The target is a TusA family sulfurtransferase from Thermoprotei, or possibly one domain of it.

Target sequence: MKGHPNENLVISYKIDKVIDARGVMCPGPILMLTSTLTNMPQGSIIMVIARDPAFEEDLKSWSAYSGNEILDIKRSGEEIIAIIRKNR

The starting design is a helical minibinder of 94 residues: SEESEVDELLRIVKELMKRAGGEGIDIFFIYMLAVKLKRFLKTTDPEEREYLKKRVEYALKVLEEMLSKSSSNDEVREEMKMILKALKRLFEEQ

Modelled complex:
Amino acid sequence: MKGHPNENLVISYKIDKVIDARGVMCPGPILMLTSTLTNMPQGSIIMVIARDPAFEEDLKSWSAYSGNEILDIKRSGEEIIAIIRKNR
Amino acid sequence: SEESEVDELLRIVKELMKRAGGEGIDIFFIYMLAVKLKRFLKTTDPEEREYLKKRVEYALKVLEEMLSKSSSNDEVREEMKMILKALKRLFEEQ
């Protein structure tokens, strides 16, 4: 925890759950996200880490259909990190 | 043609999704599979084709399992099973 100079970069204080889907092919990361959200209250914030290049496209389609919100998507090399809020 | 059949299945899936609203998440995953299958059938890029093949194979496996776990046997669920079976047939004929 200690050692990070900028508190706004400490994701853990805003994140209720982290899903590590880096070894999983699409649609697996979206299935994991959907299953995880089922058990969480409205307003929950989840981070998903994925590598499958189709993840961002699939996530956007899922967000539009499900009504859950993508708060942020960041790319770091082959990794895609998405922050989602449960709205439904 | 196989592309024509996938297009018809996509139309049917989209209609089911509209009627189910947000609670039709299982239908949405079948929609995603159908989209990937359509791209698989259309692409001429060998790398994209191999990529899509693996994802379609995986999606078929997990969605068949998803549908088999439900205790519900209503008409919508039976239609979802029929659509998935049709998509699987179209994929396997490649």

The site on the target combines a nonpolar stretch (Met25, Cys26, Pro27, Ile30, Leu31), an acidic patch (Asp52, Glu57, Asp58) and an aromatic pair (Trp62, Tyr65). All structures and binding changes here are computed predictions, with none confirmed by measurement. Substitutions are always in the binder, and target residues are labelled as such.

## Round 1: positions 22 and 58

Gly22 to Ser alters a loop residue grazing target Tyr65, and Tyr58 to Gln replaces a helix 3 ring resting on target Met25 and Pro27. Against the starting design, the variant is predicted to bind far more weakly. Gln58 keeps only target Met25, and binder Gly21 loses its backbone hydrogen bond to target Tyr65. Lost ring contact or a disturbed loop could be responsible. The starting design remains the current lead.

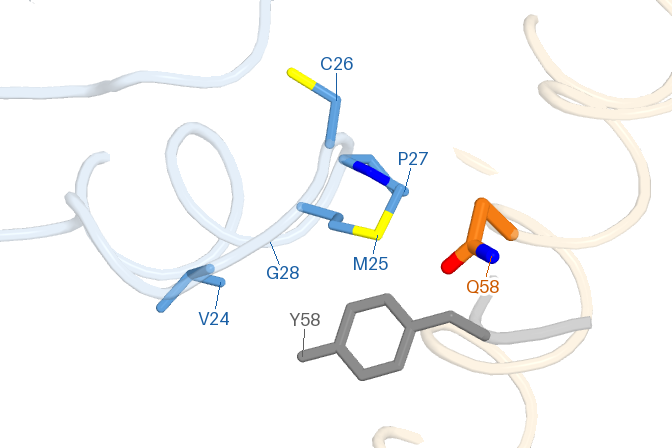
Tyr58 to Gln near target Met25 and Pro27, with the old side chain gray, the new one orange and target residues blue. Each close-up shows one of several predicted models, with close polar atoms joined by dashes; the discussion ignores those that don't recur across predictions.

## Round 2: positions 29 and 59

Phe29 to Arg changes helix 2 where it meets target Ile30, Leu31 and Thr34, while Ala59 to Lys changes a contact with target Pro27. The variant likely ranks far below the current lead. No reliable bound arrangement emerges, plausibly because both charges would face a nonpolar surface.

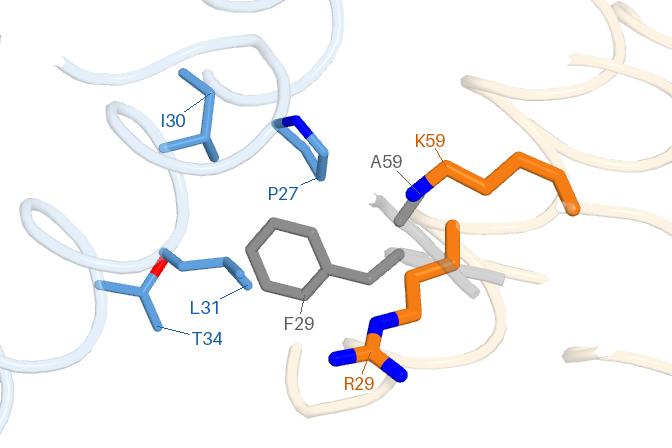
Phe29 to Arg and Ala59 to Lys, with target Pro27, Ile30, Leu31 and Thr34.

## Round 3: positions 17 and 28

Met17 to Tyr and Phe28 to Gly replace two residues touching target Tyr65, with Phe28 also covering target Ser61 and Trp62. Predicted binding is essentially unaffected, and the current lead stays. Neither new residue makes much contact, but the binder shifts, bringing its Lys14 and Ile27 against target Tyr65. These contacts may offset the missing ring.

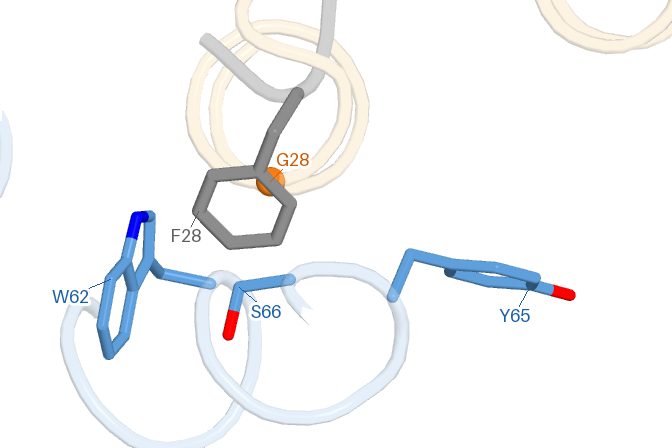
Phe28 to Gly near target Trp62 and Tyr65, with the old binder overlaid on the new pose.

## Round 4: positions 25 and 39

Ile25 to Gln and Arg39 to Gly both fall in helix 2. Ile25 lies against target Thr34 and Tyr65, and Arg39 forms a salt bridge with target Glu57. Once they are introduced, the modelled interaction weakens sharply. Gln25 hydrogen bonds to target Trp62, apparently too little to replace the lost packing and salt bridge.

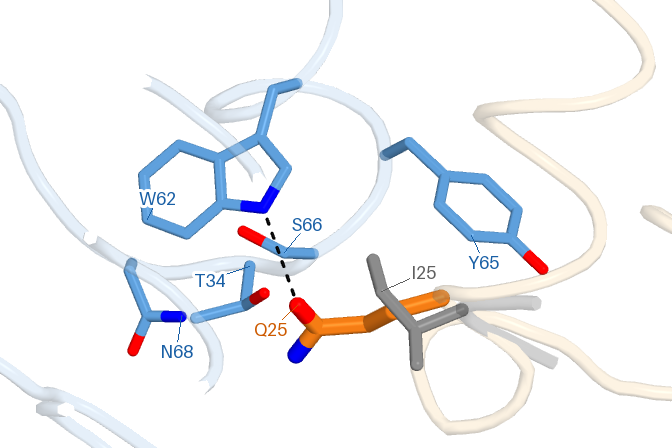
Ile25 to Gln among target Thr34, Trp62 and Tyr65.

## Round 5: positions 22 and 39

Gly22 to Val enlarges the loop residue beside target Tyr65, and Arg39 to Gln neutralizes the partner of target Glu57. Under this pair, computed binding is much worse. Val22 only brushes target Arg88, and Gln39 has no lasting contact. The missing salt bridge is a suspect shared with round 4, though neither round isolates it.

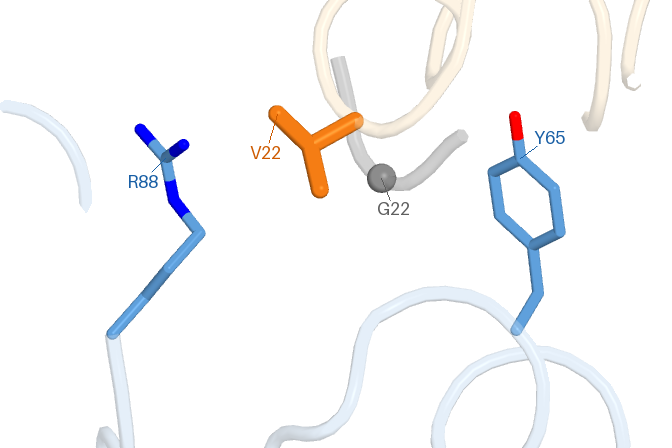
Gly22 to Val, with target Tyr65 and Arg88.

## Round 6: positions 28 and 62

Phe28 to His changes the ring over target Ser61, Trp62 and Tyr65, and Val62 to Lys changes the helix 3 contact with target Leu31. Computationally, the variant compares very unfavorably with the current lead. It cannot be placed with confidence. Since position 28 tolerates glycine in round 3, a charge against leucine seems the likelier problem, although histidine may contribute.

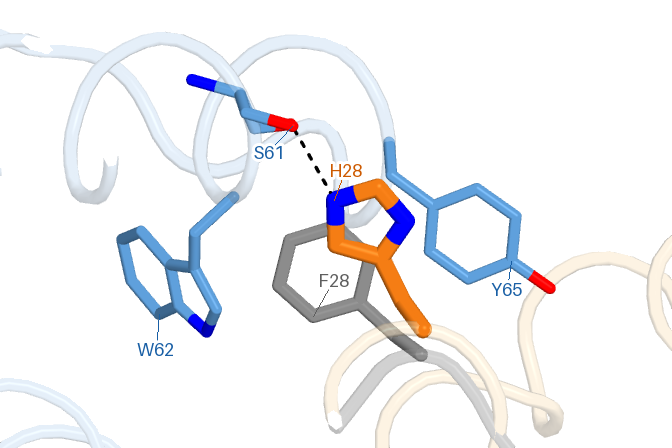
Phe28 to His, with target Ser61, Trp62 and Tyr65.

## Round 7: positions 21, 36 and 51

The substitutions are Gly21 to Asn, Lys36 to Asn and Tyr51 to His. The Gly21 backbone bonds to target Tyr65, Lys36 pairs with target Asp58, and Tyr51 hydrogen bonds to target Asp52 and Ala54 while touching target Pro53. Versus the current lead, predicted binding is far weaker. The Asn21 backbone bonds to target Arg88 instead, Asn36 disengages, and His51 scarcely reaches target Asp52. Losing hold of the acidic patch probably matters.

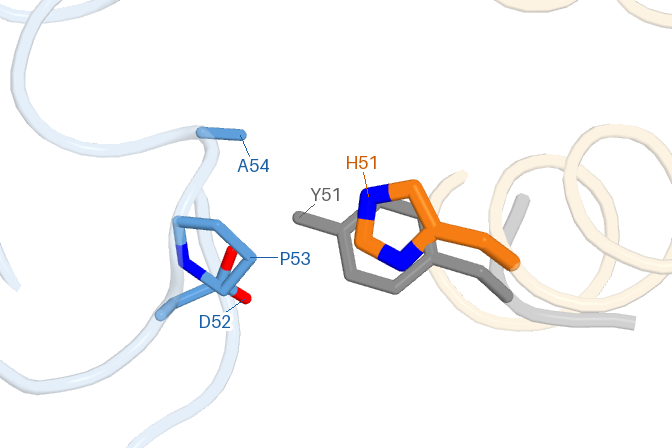
Tyr51 to His beside target Asp52, Pro53 and Ala54.

## Round 8: positions 24 and 58

Gly24 to Ser alters a loop residue whose backbone bonds to target Tyr65, and Tyr58 to Leu replaces the ring on target Met25 and Pro27. This binder is expected to rank far below the current lead. Its placement is uncertain, so contacts cannot explain the result. The loop may need glycine's flexibility.

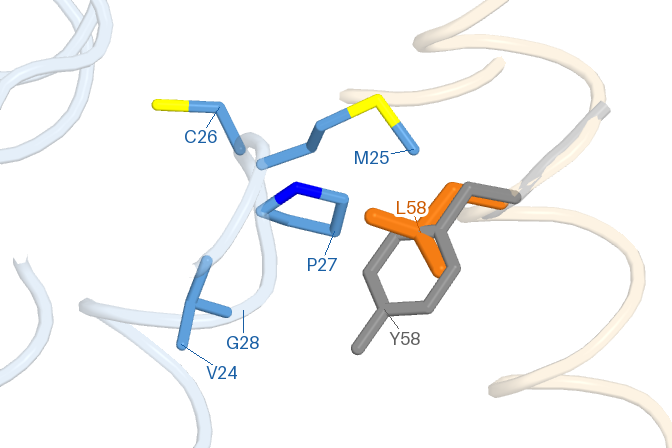
Tyr58 to Leu near target Met25 and Pro27, with the variant overlaid on the earlier pose.

## Round 9: positions 36 and 54

Lys36 to Tyr replaces the helix 2 salt bridge to target Asp58, and Lys54 to Glu reverses a helix 3 charge that skims target Met25. Predicted binding improves, and this variant becomes the current lead.

Tyr36 hydrogen bonds to target Asp58 and also lies against target Pro27, while Glu54 stays marginal. Binder Arg55 and Tyr58 now reach target Cys26, and a backbone bond to target Tyr65 passes from binder Gly21 to Glu23. Tyrosine plausibly suits this border between acidic and nonpolar surfaces, though the two substitutions are not tested separately.

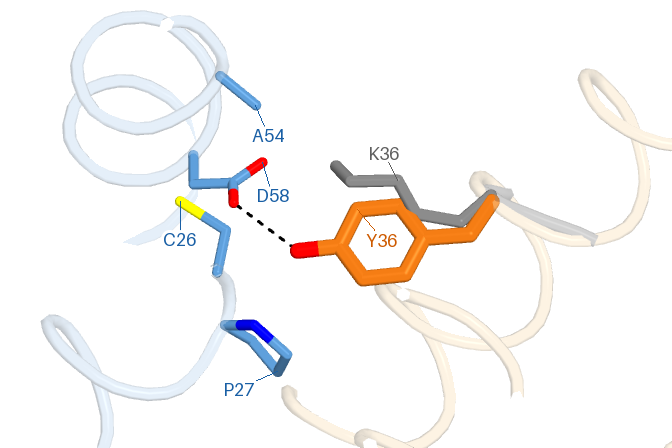
Lys36 to Tyr among target Cys26, Pro27, Ala54 and Asp58.

## Round 10: positions 36 and 55

Tyr36 to Glu replaces the new ring on target Pro27 and Asp58, and Arg55 to Gln shortens a side chain lying along target Met25 and Cys26. With both in place, the modelled interaction weakens greatly. No dependable complex results. Adding a negative charge and removing a positive one probably brings repulsion from the acidic patch.

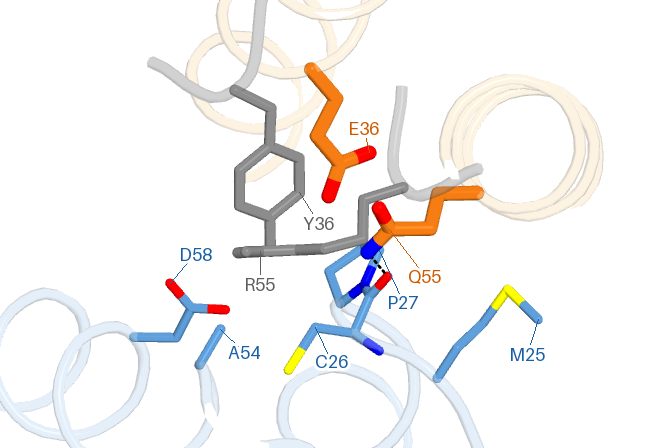
Arg55 to Gln and Tyr36 to Glu, with target Met25, Cys26, Pro27 and Asp58.

## Round 11: positions 32 and 55

Met32 to Asn changes a helix 2 contact with target Pro27 and Asp58, and Arg55 to Leu changes the contact with target Met25 and Cys26. Computed binding is much worse. The bound geometry is unresolved, but asparagine may be too short and polar, and leucine offers no charge to complement the nearby acids.

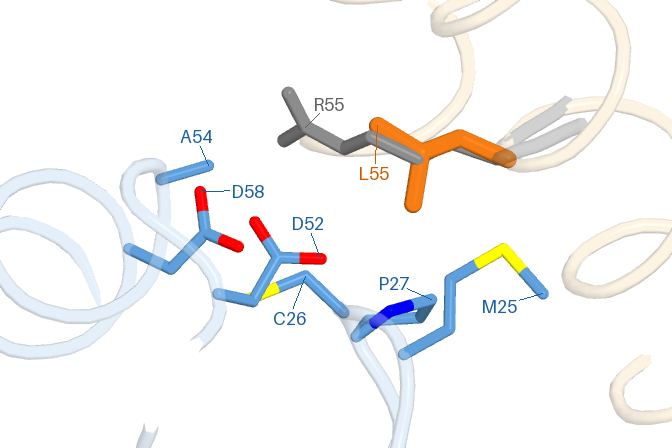
Arg55 to Leu near target Met25, Cys26 and Asp52, with the variant overlaid on the earlier pose.

## Round 12: positions 32, 35 and 62

This round combines Met32 to Leu, Val35 to Lys and Val62 to Met. Met32 touches target Pro27 and Asp58, Val35 has no consistent partner, and Val62 meets target Leu31. Computationally, the variant compares favorably with the current lead and replaces it.

Leu32 retains target Asp58, Lys35 forms a salt bridge with target Glu57, and Met62 spans target Pro27 and Leu31. Both the added charge pair and the longer nonpolar reach could help, but their shares are unknown.

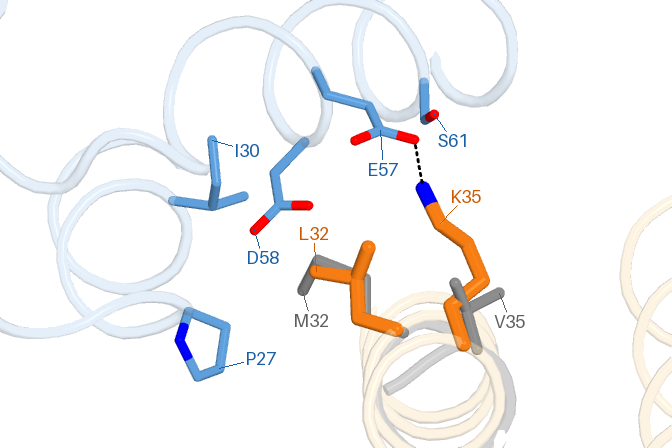
Met32 to Leu and Val35 to Lys, with target Pro27, Glu57 and Asp58.

## Round 13: positions 17, 23 and 28

Met17 to Ala, Glu23 to Leu and Phe28 to Leu all surround target Tyr65, which Met17 and Phe28 press against and the Glu23 residue lightly touches. The variant is predicted to bind far more weakly than the current lead. Ala17 loses contact, the Leu23 backbone bonds to target Tyr65, and Leu28 keeps the old ring's partners. Smaller side chains may cover this area poorly without the compensating shift of round 3.

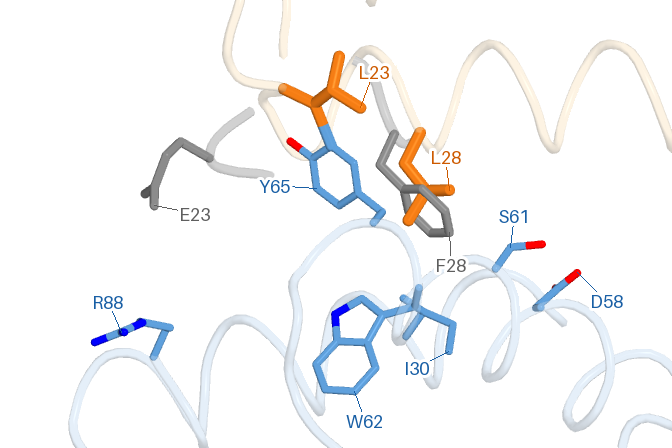
Phe28 to Leu and Glu23 to Leu, with target Ser61, Trp62, Tyr65 and Arg88.

## Round 14: positions 40 and 58

Phe40 to Met changes a helix 2 residue without stable target contact, and Tyr58 to Asn replaces a ring now covering target Met25 through Gly28. The variant likely ranks above the current lead, and both substitutions carry forward.

Asn58 hydrogen bonds to the backbone of target Met25 and Cys26. Binder Met62 gains target Gly28, and binder Met66 gains target Leu31. The short amide may fit the loop backbone in a way that glutamine and leucine do not, although each was tried alongside another substitution, and Met40 could act indirectly.

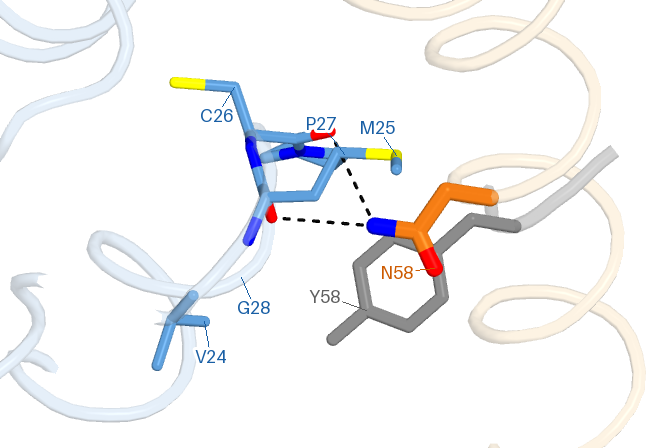
Tyr58 to Asn beside target Val24 through Gly28.

## Round 15: positions 23, 31 and 36

The substitutions are Glu23 to Asp, Tyr31 to Val and Tyr36 to Trp. The Glu23 backbone bonds to target Tyr65, Tyr31 grazes target Ser61, and Tyr36 bridges target Pro27 and Asp58. Predicted binding suffers badly. Trp36 still touches target Asp58 but loses the hydrogen bond and the proline contact. Asp23 loses its backbone bond, and Val31 is out of contact. Aromatic bulk alone seems insufficient at position 36.

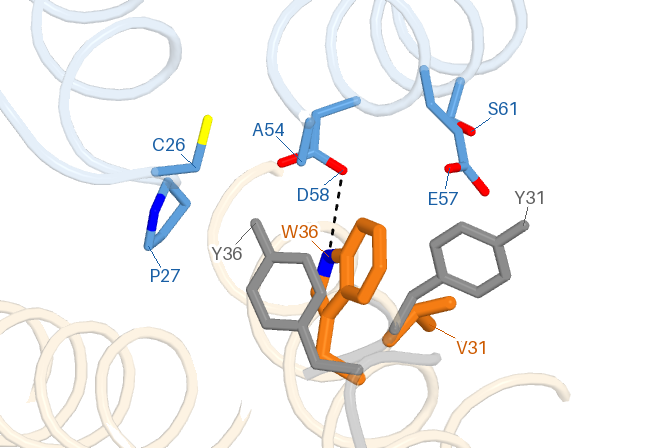
Tyr36 to Trp and Tyr31 to Val, with target Pro27, Asp58 and Ser61.

## Round 16: positions 22 and 55

Gly22 to Leu enlarges a residue skimming target Tyr65 and Ser66. Arg55 to Glu reverses a charge that now pairs with target Asp52 while lying along target Met25 and Cys26. Once both are introduced, the modelled interaction weakens sharply. The binder shifts, Leu22 finds no partner, and Glu55 sits against target Pro27. Repulsion from target Asp52 is a plausible cause.

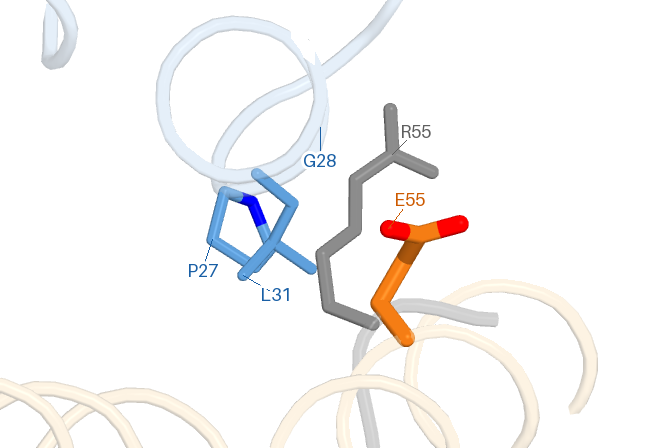
Arg55 to Glu near target Pro27, Gly28 and Leu31, with the old binder overlaid on the new pose.

## Round 17: positions 28 and 55

Phe28 to Tyr adds a hydroxyl to the ring on target Ser61, Trp62 and Tyr65, and Arg55 to Glu again replaces the partner of target Asp52. Under this pair, computed binding is much worse. Tyr28 keeps those contacts and bonds to the backbone of target Asp58, but the binder shifts, and its Glu23 and Gly24 lose their bonds to target Tyr65. The repeated loss points toward Glu55, without isolating it.

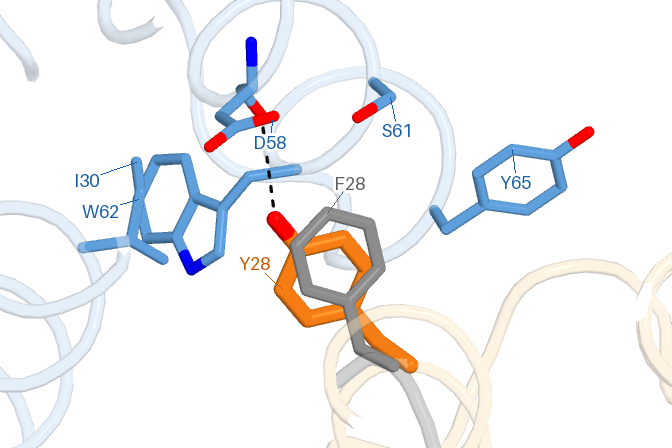
Phe28 to Tyr among target Asp58, Ser61, Trp62 and Tyr65.

## The resulting design

The best design comes from round 14: SEESEVDELLRIVKELMKRAGGEGIDIFFIYLLAKYLKRMLKTTDPEEREYLKERVENALKMLEEMLSKSSSNDEVREEMKMILKALKRLFEEQ

It carries Met32 to Leu, Val35 to Lys, Lys36 to Tyr, Phe40 to Met, Lys54 to Glu, Tyr58 to Asn and Val62 to Met. It is predicted to bind far better than the start, with a confidently modelled interface.

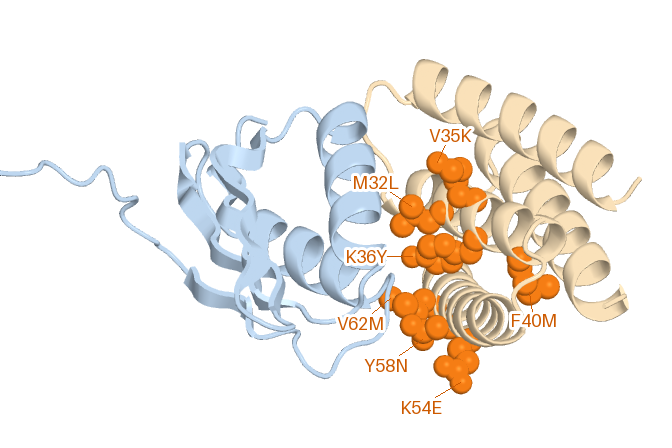
The final complex, with the target pale blue, the binder pale orange and side chains that differ from the start as orange spheres.

## What the target wants

The predictions favor nonpolar side chains over target Pro27, Ile30 and Leu31, supplied by binder Phe29, Ala59, Met62 and Met66. Beside these, they favor a short amide at binder position 58 to bond with the target's loop backbone.

At the acidic patch, they favor positive charges and hydrogen bond donors: binder Lys35 for target Glu57, binder Arg55 and Tyr51 for target Asp52, and binder Tyr36 for target Asp58, with binder Leu32 alongside. Target Tyr65 is held by binder Met17, Phe28 and the backbone of Glu23 and Gly24, although a shifted arrangement can do comparably well.

The predictions disfavor charges facing the nonpolar stretch, acids at binder positions 36 and 55, tryptophan at 36, removing salt bridges without a replacement contact, and replacing the binder's loop glycines at 21, 22 and 24. Every round changes several residues together, so each preference for a single position remains an inference.